User: Which surface of the target does this antibody Fv cover? The target is a CS domain-containing protein from Pseudomonadota.

Target sequence: MSWAQSTGHIGHGGGSDGASCIKAKISRFKPEHLATVAPGSEFSFAASGSNGPGHIHVSIKQQPIDVTFEDKETFYLVKGKLPDGIKNTVVRISVMLKSKVSKCDAEDGWLLKVSE

Starting Fv: VH: QVQLVQSGAEVKKPGSSVKVSCKASGYTSYDEAISWVRQAPGQGLEWIGGIDVYRGKANYNAKFQGRVTITVDKSTTTAYMELSSLRSEDTAVYFCARVIFREDGYQDVVWGQGTTVTVSS VL: DIQMTQSPSSLSASVGDRVTITCKASQSISNSLAWYQQKPGKAPKFLIYAASNRASGVPDRFSGSGSGTDFTLTISSLQPEDFATYFCQQTYSHTYTFGQGTKLEIK

Structure prediction before any mutation:
Amino acid sequence: MSWAQSTGHIGHGGGSDGASCIKAKISRFKPEHLATVAPGSEFSFAASGSNGPGHIHVSIKQQPIDVTFEDKETFYLVKGKLPDGIKNTVVRISVMLKSKVSKCDAEDGWLLKVSE
Amino acid sequence: QVQLVQSGAEVKKPGSSVKVSCKASGYTSYDEAISWVRQAPGQGLEWIGGIDVYRGKANYNAKFQGRVTITVDKSTTTAYMELSSLRSEDTAVYFCARVIFREDGYQDVVWGQGTTVTVSS
Amino acid sequence: DIQMTQSPSSLSASVGDRVTITCKASQSISNSLAWYQQKPGKAPKFLIYAASNRASGVPDRFSGSGSGTDFTLTISSLQPEDFATYFCQQTYSHTYTFGQGTKLEIK
């Protein structure tokens, strides 16, 4: 297992057999992965399995990004905005999800191409 | 260091299918895609489609939609391209390419050696 | 689909020459353009990304420029190993269209 081999629990696959918790995950990326967007564009995603909004952390280039949360009962809709100074590059929107049980924590994200 | 090794040459009859593999060696990143490109004899490069390695989501050139399936097996770091309902104009060298993106904006593309697919009666 | 048109289709040049190849997009693609080099019987080699950034290991005699619809690849002092076919590729949309290629031949 290449990029995920260090722990064996990382994943795109999420849950494990016999787990007592639901693996945290993200989905419904907007804009889609590798979409081209203007500087300052808004983004959103769905977060599930998290221990609540205080346990959902978004960063870009290792800098925390302020986001808003909407409780959809089975997931949180999370929204944020690209910093205006990011342009002419590819960035990762990095998401850390803390679960009530650390083995169900998740780190995830996606890429956007930011135009001039 | 990452290298791509593709499966061997194929000779196929019209109407059949071909499945070409593309195995990565060395370390891989979840911020990468595998792209498939073909080149008919004496012609330029034509993008067939690609797949996001981490999420398994494929995107296709509309020309090939319905005839091509691109998948990835993360446990073996191998991507596959299957082209069905083959015709003589599908005769080409088929390349895979690993596209790597990093947070600092750096990009890289590493190409496989190519797989010759010949479609003839 | 975004169409990419290269000029010229072929050219002849001598070692030491400065060579310019252009690529035109049918719509603005910002700086989302890559260049590749391909020798006969070989896989393409990645040269330039985001219009102007050299890929790892690419000699600095290769440079790219442009934004929007008009892009240029320049080889400042042609070497024997530079005789090849060159392709541009738009990386703006998920269709990833290639130009038709420019064959650079030894004079």

Advisor: It covers a set of strands and nearby loops, where hydrophobic side chains lie among charged ones. None of these binders has been made or assayed, so all structures and outcomes are computed predictions.

Binder residues carry H: for the heavy chain or L: for the light chain, and target residues have no prefix. Numbering is sequential along each chain. Each variant is compared with the reference, the best design so far.

User: What does H:F101Y do in CDR-H3?

Advisor: H:F101Y is predicted to be tolerated, and the starting design remains the reference. H:Phe101 rests against Leu34, Val90, Leu111 and Lys113. Tyrosine keeps all but Lys113, so its ring appears to do much the same hydrophobic job.

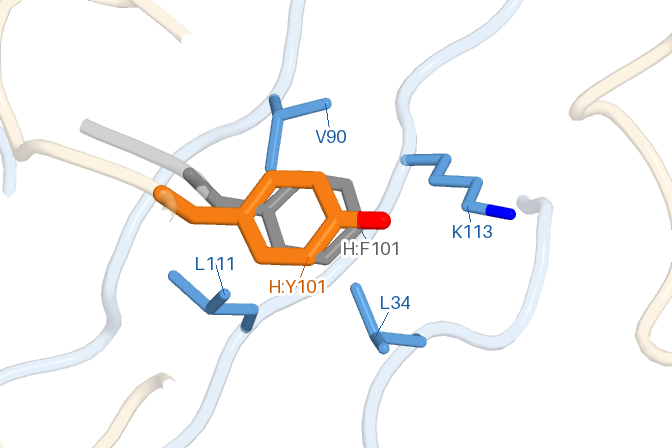
H:F101Y is shown with the old side chain in gray, the new one in orange, and target Leu34, Val90, Leu111 and Lys113 in blue. Dashes in these pictures mark polar contacts in a single prediction; the discussion ignores those that don't recur across predictions.

User: How about H:Y30L/L:H94L?

Advisor: This pair scores far above the reference and replaces it. In CDR-L3, L:His94 has no stable contact, whereas leucine settles against Glu32 and Leu34 in a target loop. In CDR-H1, H:Tyr30 lies against Arg92 and hydrogen-bonds to it, while leucine only grazes it. The new packing may outweigh that loss, but neither edit can be credited alone.

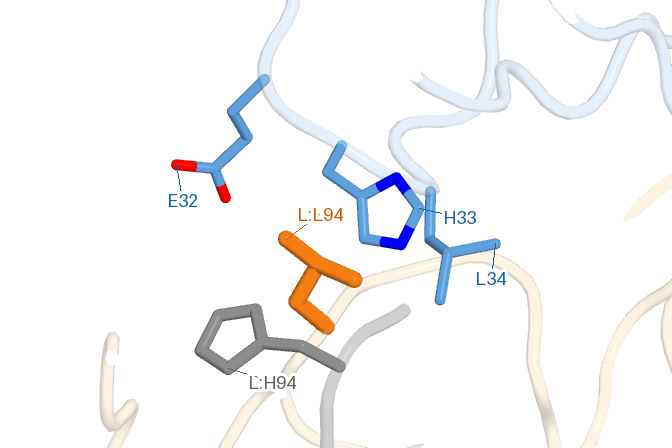
L:H94L is shown with target Glu32, His33 and Leu34.

User: And H:F101Y on this background?

Advisor: Here H:F101Y ranks lower, so phenylalanine stays. Tyrosine adds Val90 and Leu111 to the ring's current contacts with Leu34 and Lys113, but H:Glu103 loses its packing against Val91. That loss may be the cost. The same edit can fare differently once other positions change.

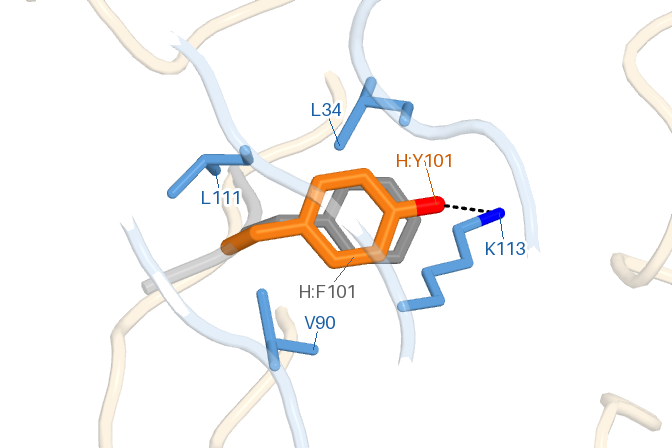
H:F101Y is shown with target Leu34, Val90, Leu111 and Lys113.

User: What happens with H:L30K?

Advisor: H:L30K is predicted to be advantageous and joins the reference. Leucine only brushes Arg92, and lysine has no lasting target contact, so its own contacts do not explain the gain. Elsewhere, H:Asp104 in CDR-H3 gains a backbone-to-backbone hydrogen bond with Val90, which suggests an indirect effect.

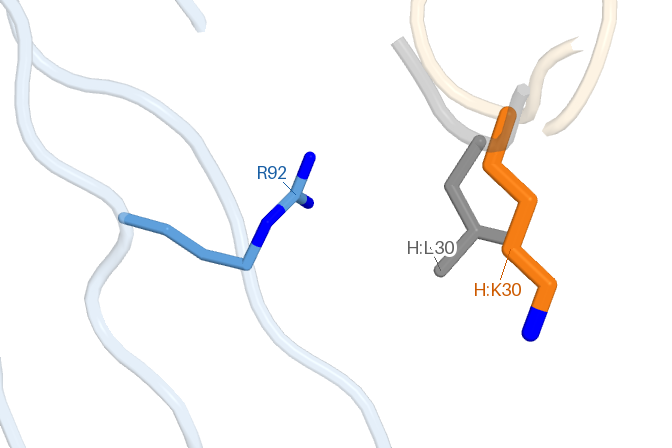
H:L30K is shown with target Arg92.

User: What about H:R55H/H:D104L?

Advisor: The pair is predicted to be severely damaging and is dropped. H:Arg55 in CDR-H2 lies against His33 and hydrogen-bonds to it and to the Gly109 backbone, despite the like charge of Arg92 nearby. The shorter histidine instead bonds to the His33 backbone and touches Leu34. H:Leu104 loses the Val90 backbone bond and finds no replacement.

The salt bridge from H:Lys57 to Glu32 also goes, as do the contacts of L:Ser30 with Ser115 and Glu116. These losses span both chains and cannot be assigned to one edit.

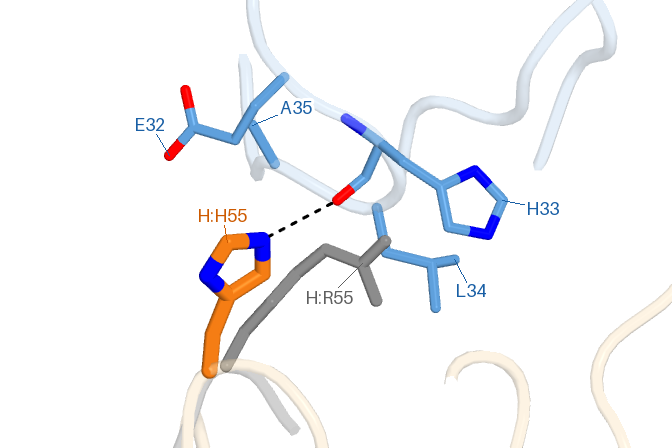
H:R55H is shown with target Glu32, His33, Leu34 and Ala35, with the old binder superposed on the new pose.

User: How does H:Y54H fare?

Advisor: It ranks level with the reference and is not kept. Both tyrosine and histidine at this CDR-H2 position only skim Asp108, so there is probably little to gain or lose.

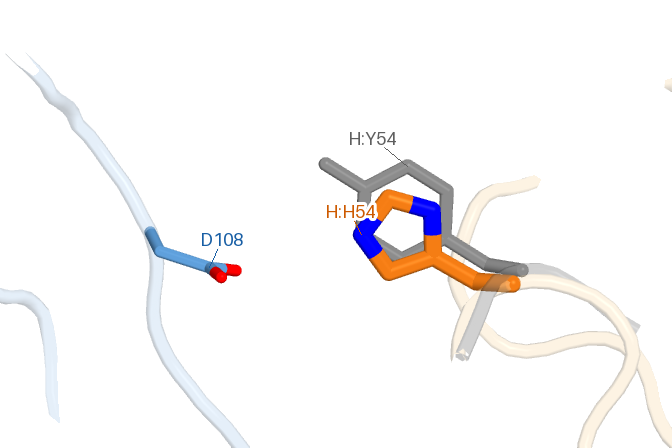
H:Y54H is shown with target Asp108.

User: And L:T91D in CDR-L3?

Advisor: L:T91D is predicted to be tolerated, leaving the reference unchanged. Aspartate keeps threonine's backbone hydrogen bond to Lys113 and adds a salt bridge to it. The cost of stripping water from the charges may cancel their attraction.

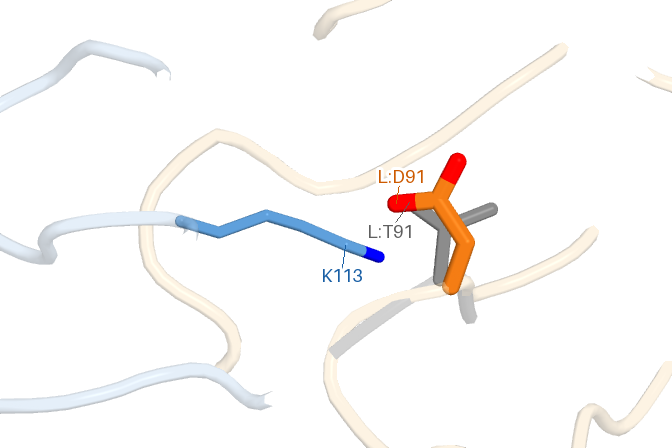
L:T91D is shown with target Lys113.

User: What comes of H:F101Y/L:S93G?

Advisor: The variant scores about the same, and neither edit is carried forward. H:Tyr101 keeps Leu34 but loses Lys113, while L:Gly93 makes a backbone hydrogen bond to Lys113 where serine has no regular partner. The two changes may offset each other.

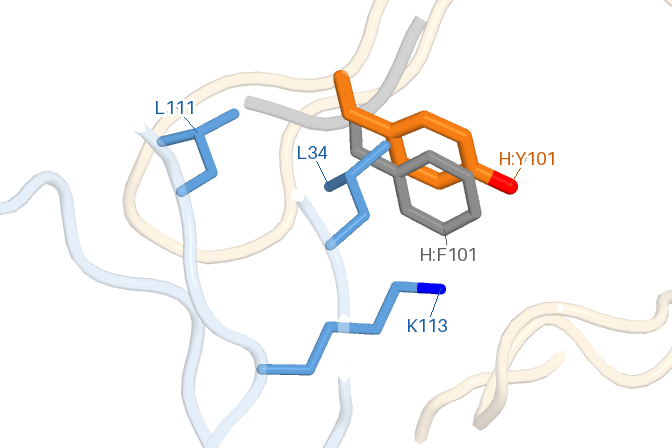
H:F101Y is shown with target Leu34, Leu111 and Lys113.

User: What does L:S32F do in CDR-L1?

Advisor: L:S32F is predicted to strengthen binding, and this variant becomes the reference. The small serine makes no persistent contact, but phenylalanine reaches Val90, Lys113 and Val114 on the strands. The valines and the lysine's hydrocarbon stem offer a nonpolar surface suited to a ring, which plausibly outweighs the lost contact between L:Ser30 and Ser115.

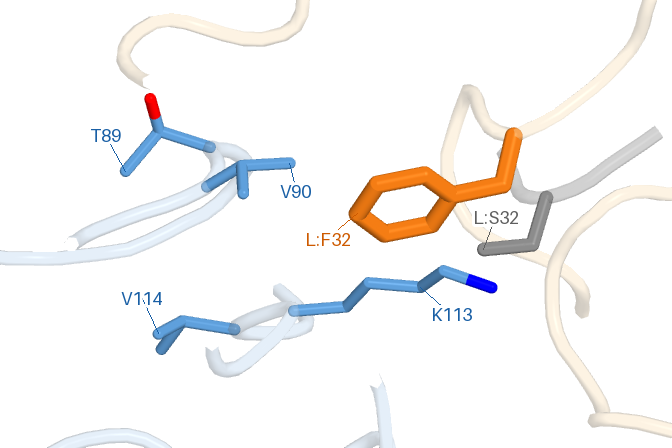
L:S32F is shown with target Thr89, Val90, Lys113 and Val114.

User: How about H:K30R?

Advisor: H:K30R ranks alongside the reference, so lysine stays. In the current model, lysine lightly touches Glu107 and Asp108. Arginine forms a salt bridge with Asp108, but such a pair may be worth little if water can reach it.

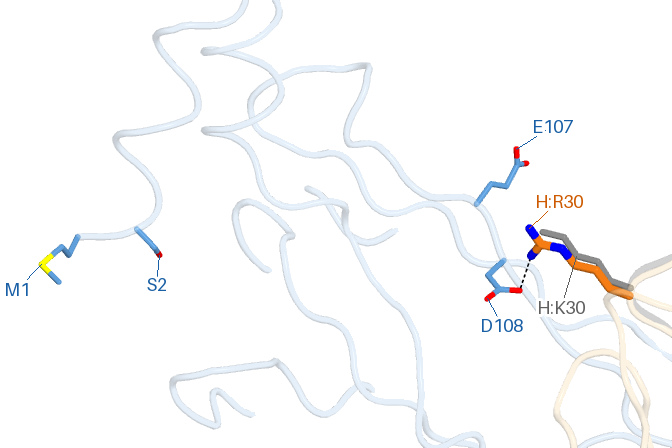
H:K30R is shown with target Met1, Ser2, Glu107 and Asp108.

User: And H:K30N?

Advisor: This edit is also predicted to be tolerated, and is not adopted. Asparagine gives up even the faint contacts with Glu107 and Asp108. Since lysine, arginine and asparagine rank alike, polarity may matter more here than charge.

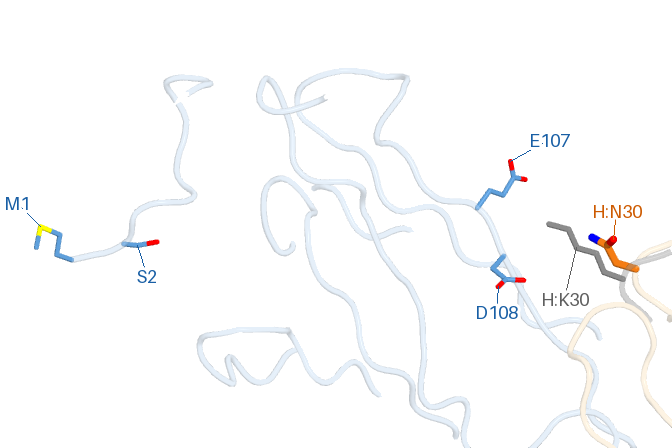
H:K30N is shown with target Met1, Ser2, Glu107 and Asp108.

User: What about H:D52Y in CDR-H2?

Advisor: H:D52Y scores on a par with the reference, which stands. Aspartate hardly reaches His33, whereas tyrosine lies against both His33 and Leu34. Meanwhile, H:Arg55 loses its His33 contacts and moves away from Arg92, so this looks like an even trade.

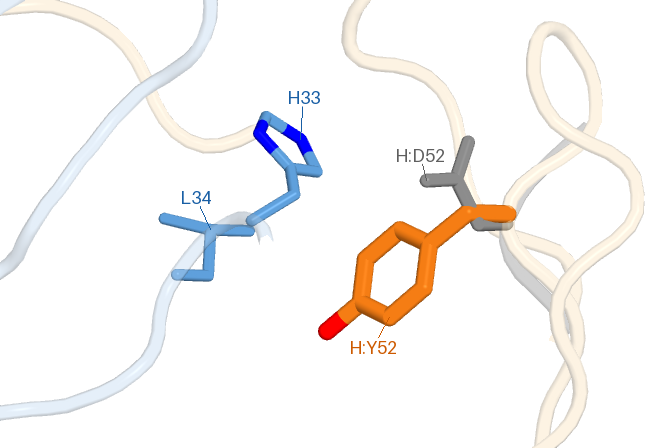
H:D52Y is shown with target His33 and Leu34.

User: How does H:R55L/L:F32L fare?

Advisor: It ranks far lower and is discarded. H:Leu55 touches Phe29, but its side chain cannot make arginine's hydrogen bonds to His33 and Gly109. L:Leu32 meets Thr36 instead of Val90, Lys113 and Val114.

The binder also shifts on the target. H:Phe101 loses Lys113, and H:Asp104 loses its Lys61 salt bridge and Val90 backbone bond. H:Asp52 now rests on His33, and H:Lys30 pairs with Asp108 while nearing the like-charged Arg92. Either edit, or both, could be responsible.

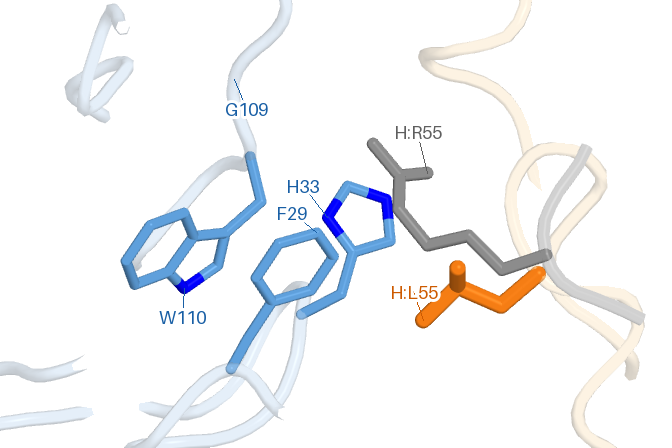
H:R55L is shown with target Phe29, His33, Gly109 and Trp110.

User: What happens with H:D52R?

Advisor: H:D52R is predicted to be neutral, so aspartate stays. Where aspartate only grazes His33, arginine contacts His33 and Leu34, bonds to the His33 backbone and forms a salt bridge with Glu32. However, H:Lys57 loses its own bridge to Glu32, and H:Arg55 swaps its His33 hydrogen bond for a bridge to Asp108. The contacts seem largely to be redistributed.

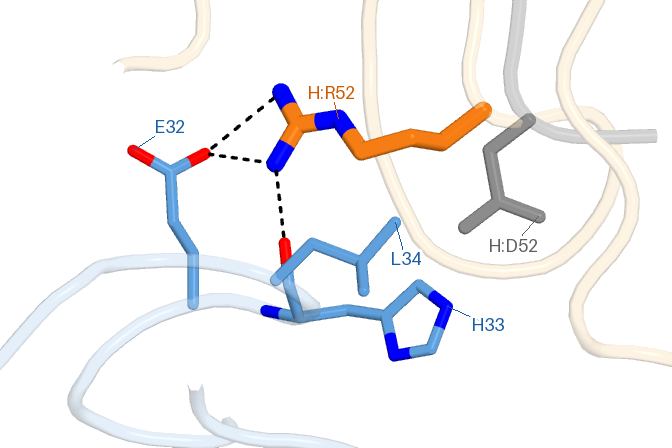
H:D52R is shown with target Glu32, His33 and Leu34.

User: And H:D31I in CDR-H1?

Advisor: H:D31I is predicted to weaken binding greatly, and the reference holds. Isoleucine preserves the packing against Leu111 but cannot form aspartate's salt bridge with Arg92. New contacts of H:Asp52 with His33, H:Phe101 with Leu111 and L:Ser30 with Ser115 do not compensate. H:Arg55 also leaves His33, but it does so without penalty in H:D52Y, making the lost salt bridge the likelier cause.

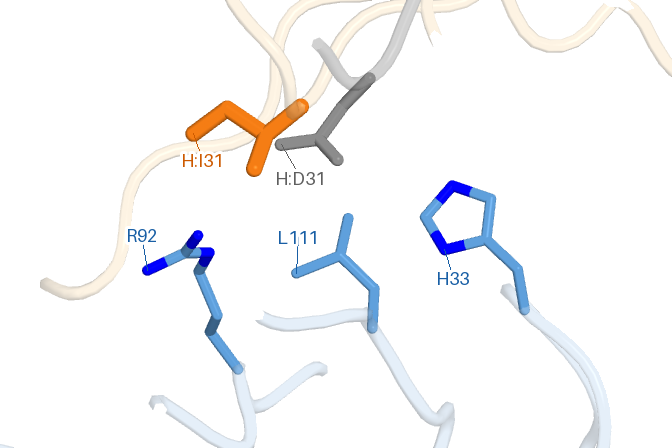
H:D31I is shown with target His33, Arg92 and Leu111.

User: Which design ranks highest overall?

Advisor: The one carrying H:Y30K/L:S32F/L:H94L. It scores far above the start, and its interface is predicted with confidence.

Final Fv: VH: QVQLVQSGAEVKKPGSSVKVSCKASGYTSKDEAISWVRQAPGQGLEWIGGIDVYRGKANYNAKFQGRVTITVDKSTTTAYMELSSLRSEDTAVYFCARVIFREDGYQDVVWGQGTTVTVSS VL: DIQMTQSPSSLSASVGDRVTITCKASQSISNFLAWYQQKPGKAPKFLIYAASNRASGVPDRFSGSGSGTDFTLTISSLQPEDFATYFCQQTYSLTYTFGQGTKLEIK

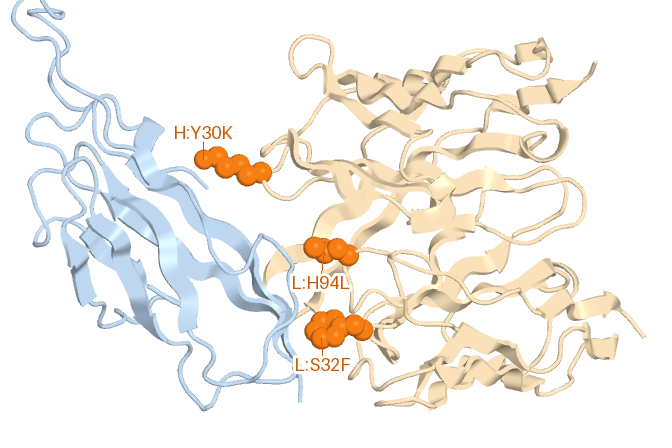
The final complex is shown with the target in pale blue, the binder in pale orange, and side chains that differ from the start as orange spheres.

User: What does this target want from a binder?

Advisor: The predictions favor nonpolar side chains on two patches: phenylalanine at L:32 against Val90, Lys113 and Val114, and leucine at L:94 against Glu32 and Leu34, though the latter is supported only by a paired edit. At H:101 they favor phenylalanine against Leu34 and Lys113, with tyrosine at best its equal.

Among polar contacts, they favor an acidic H:Asp31 facing Arg92. Paired edits also suggest keeping H:Arg55 for His33 and Gly109, and H:Asp104 for Lys61 and Val90. A polar residue suits H:30, while the substitutions at H:52, H:54 and L:91 bring no gain, even when they add a salt bridge.

The predictions argue against making H:31 hydrophobic, and against replacing H:Arg55 together with either H:Asp104 or L:Phe32.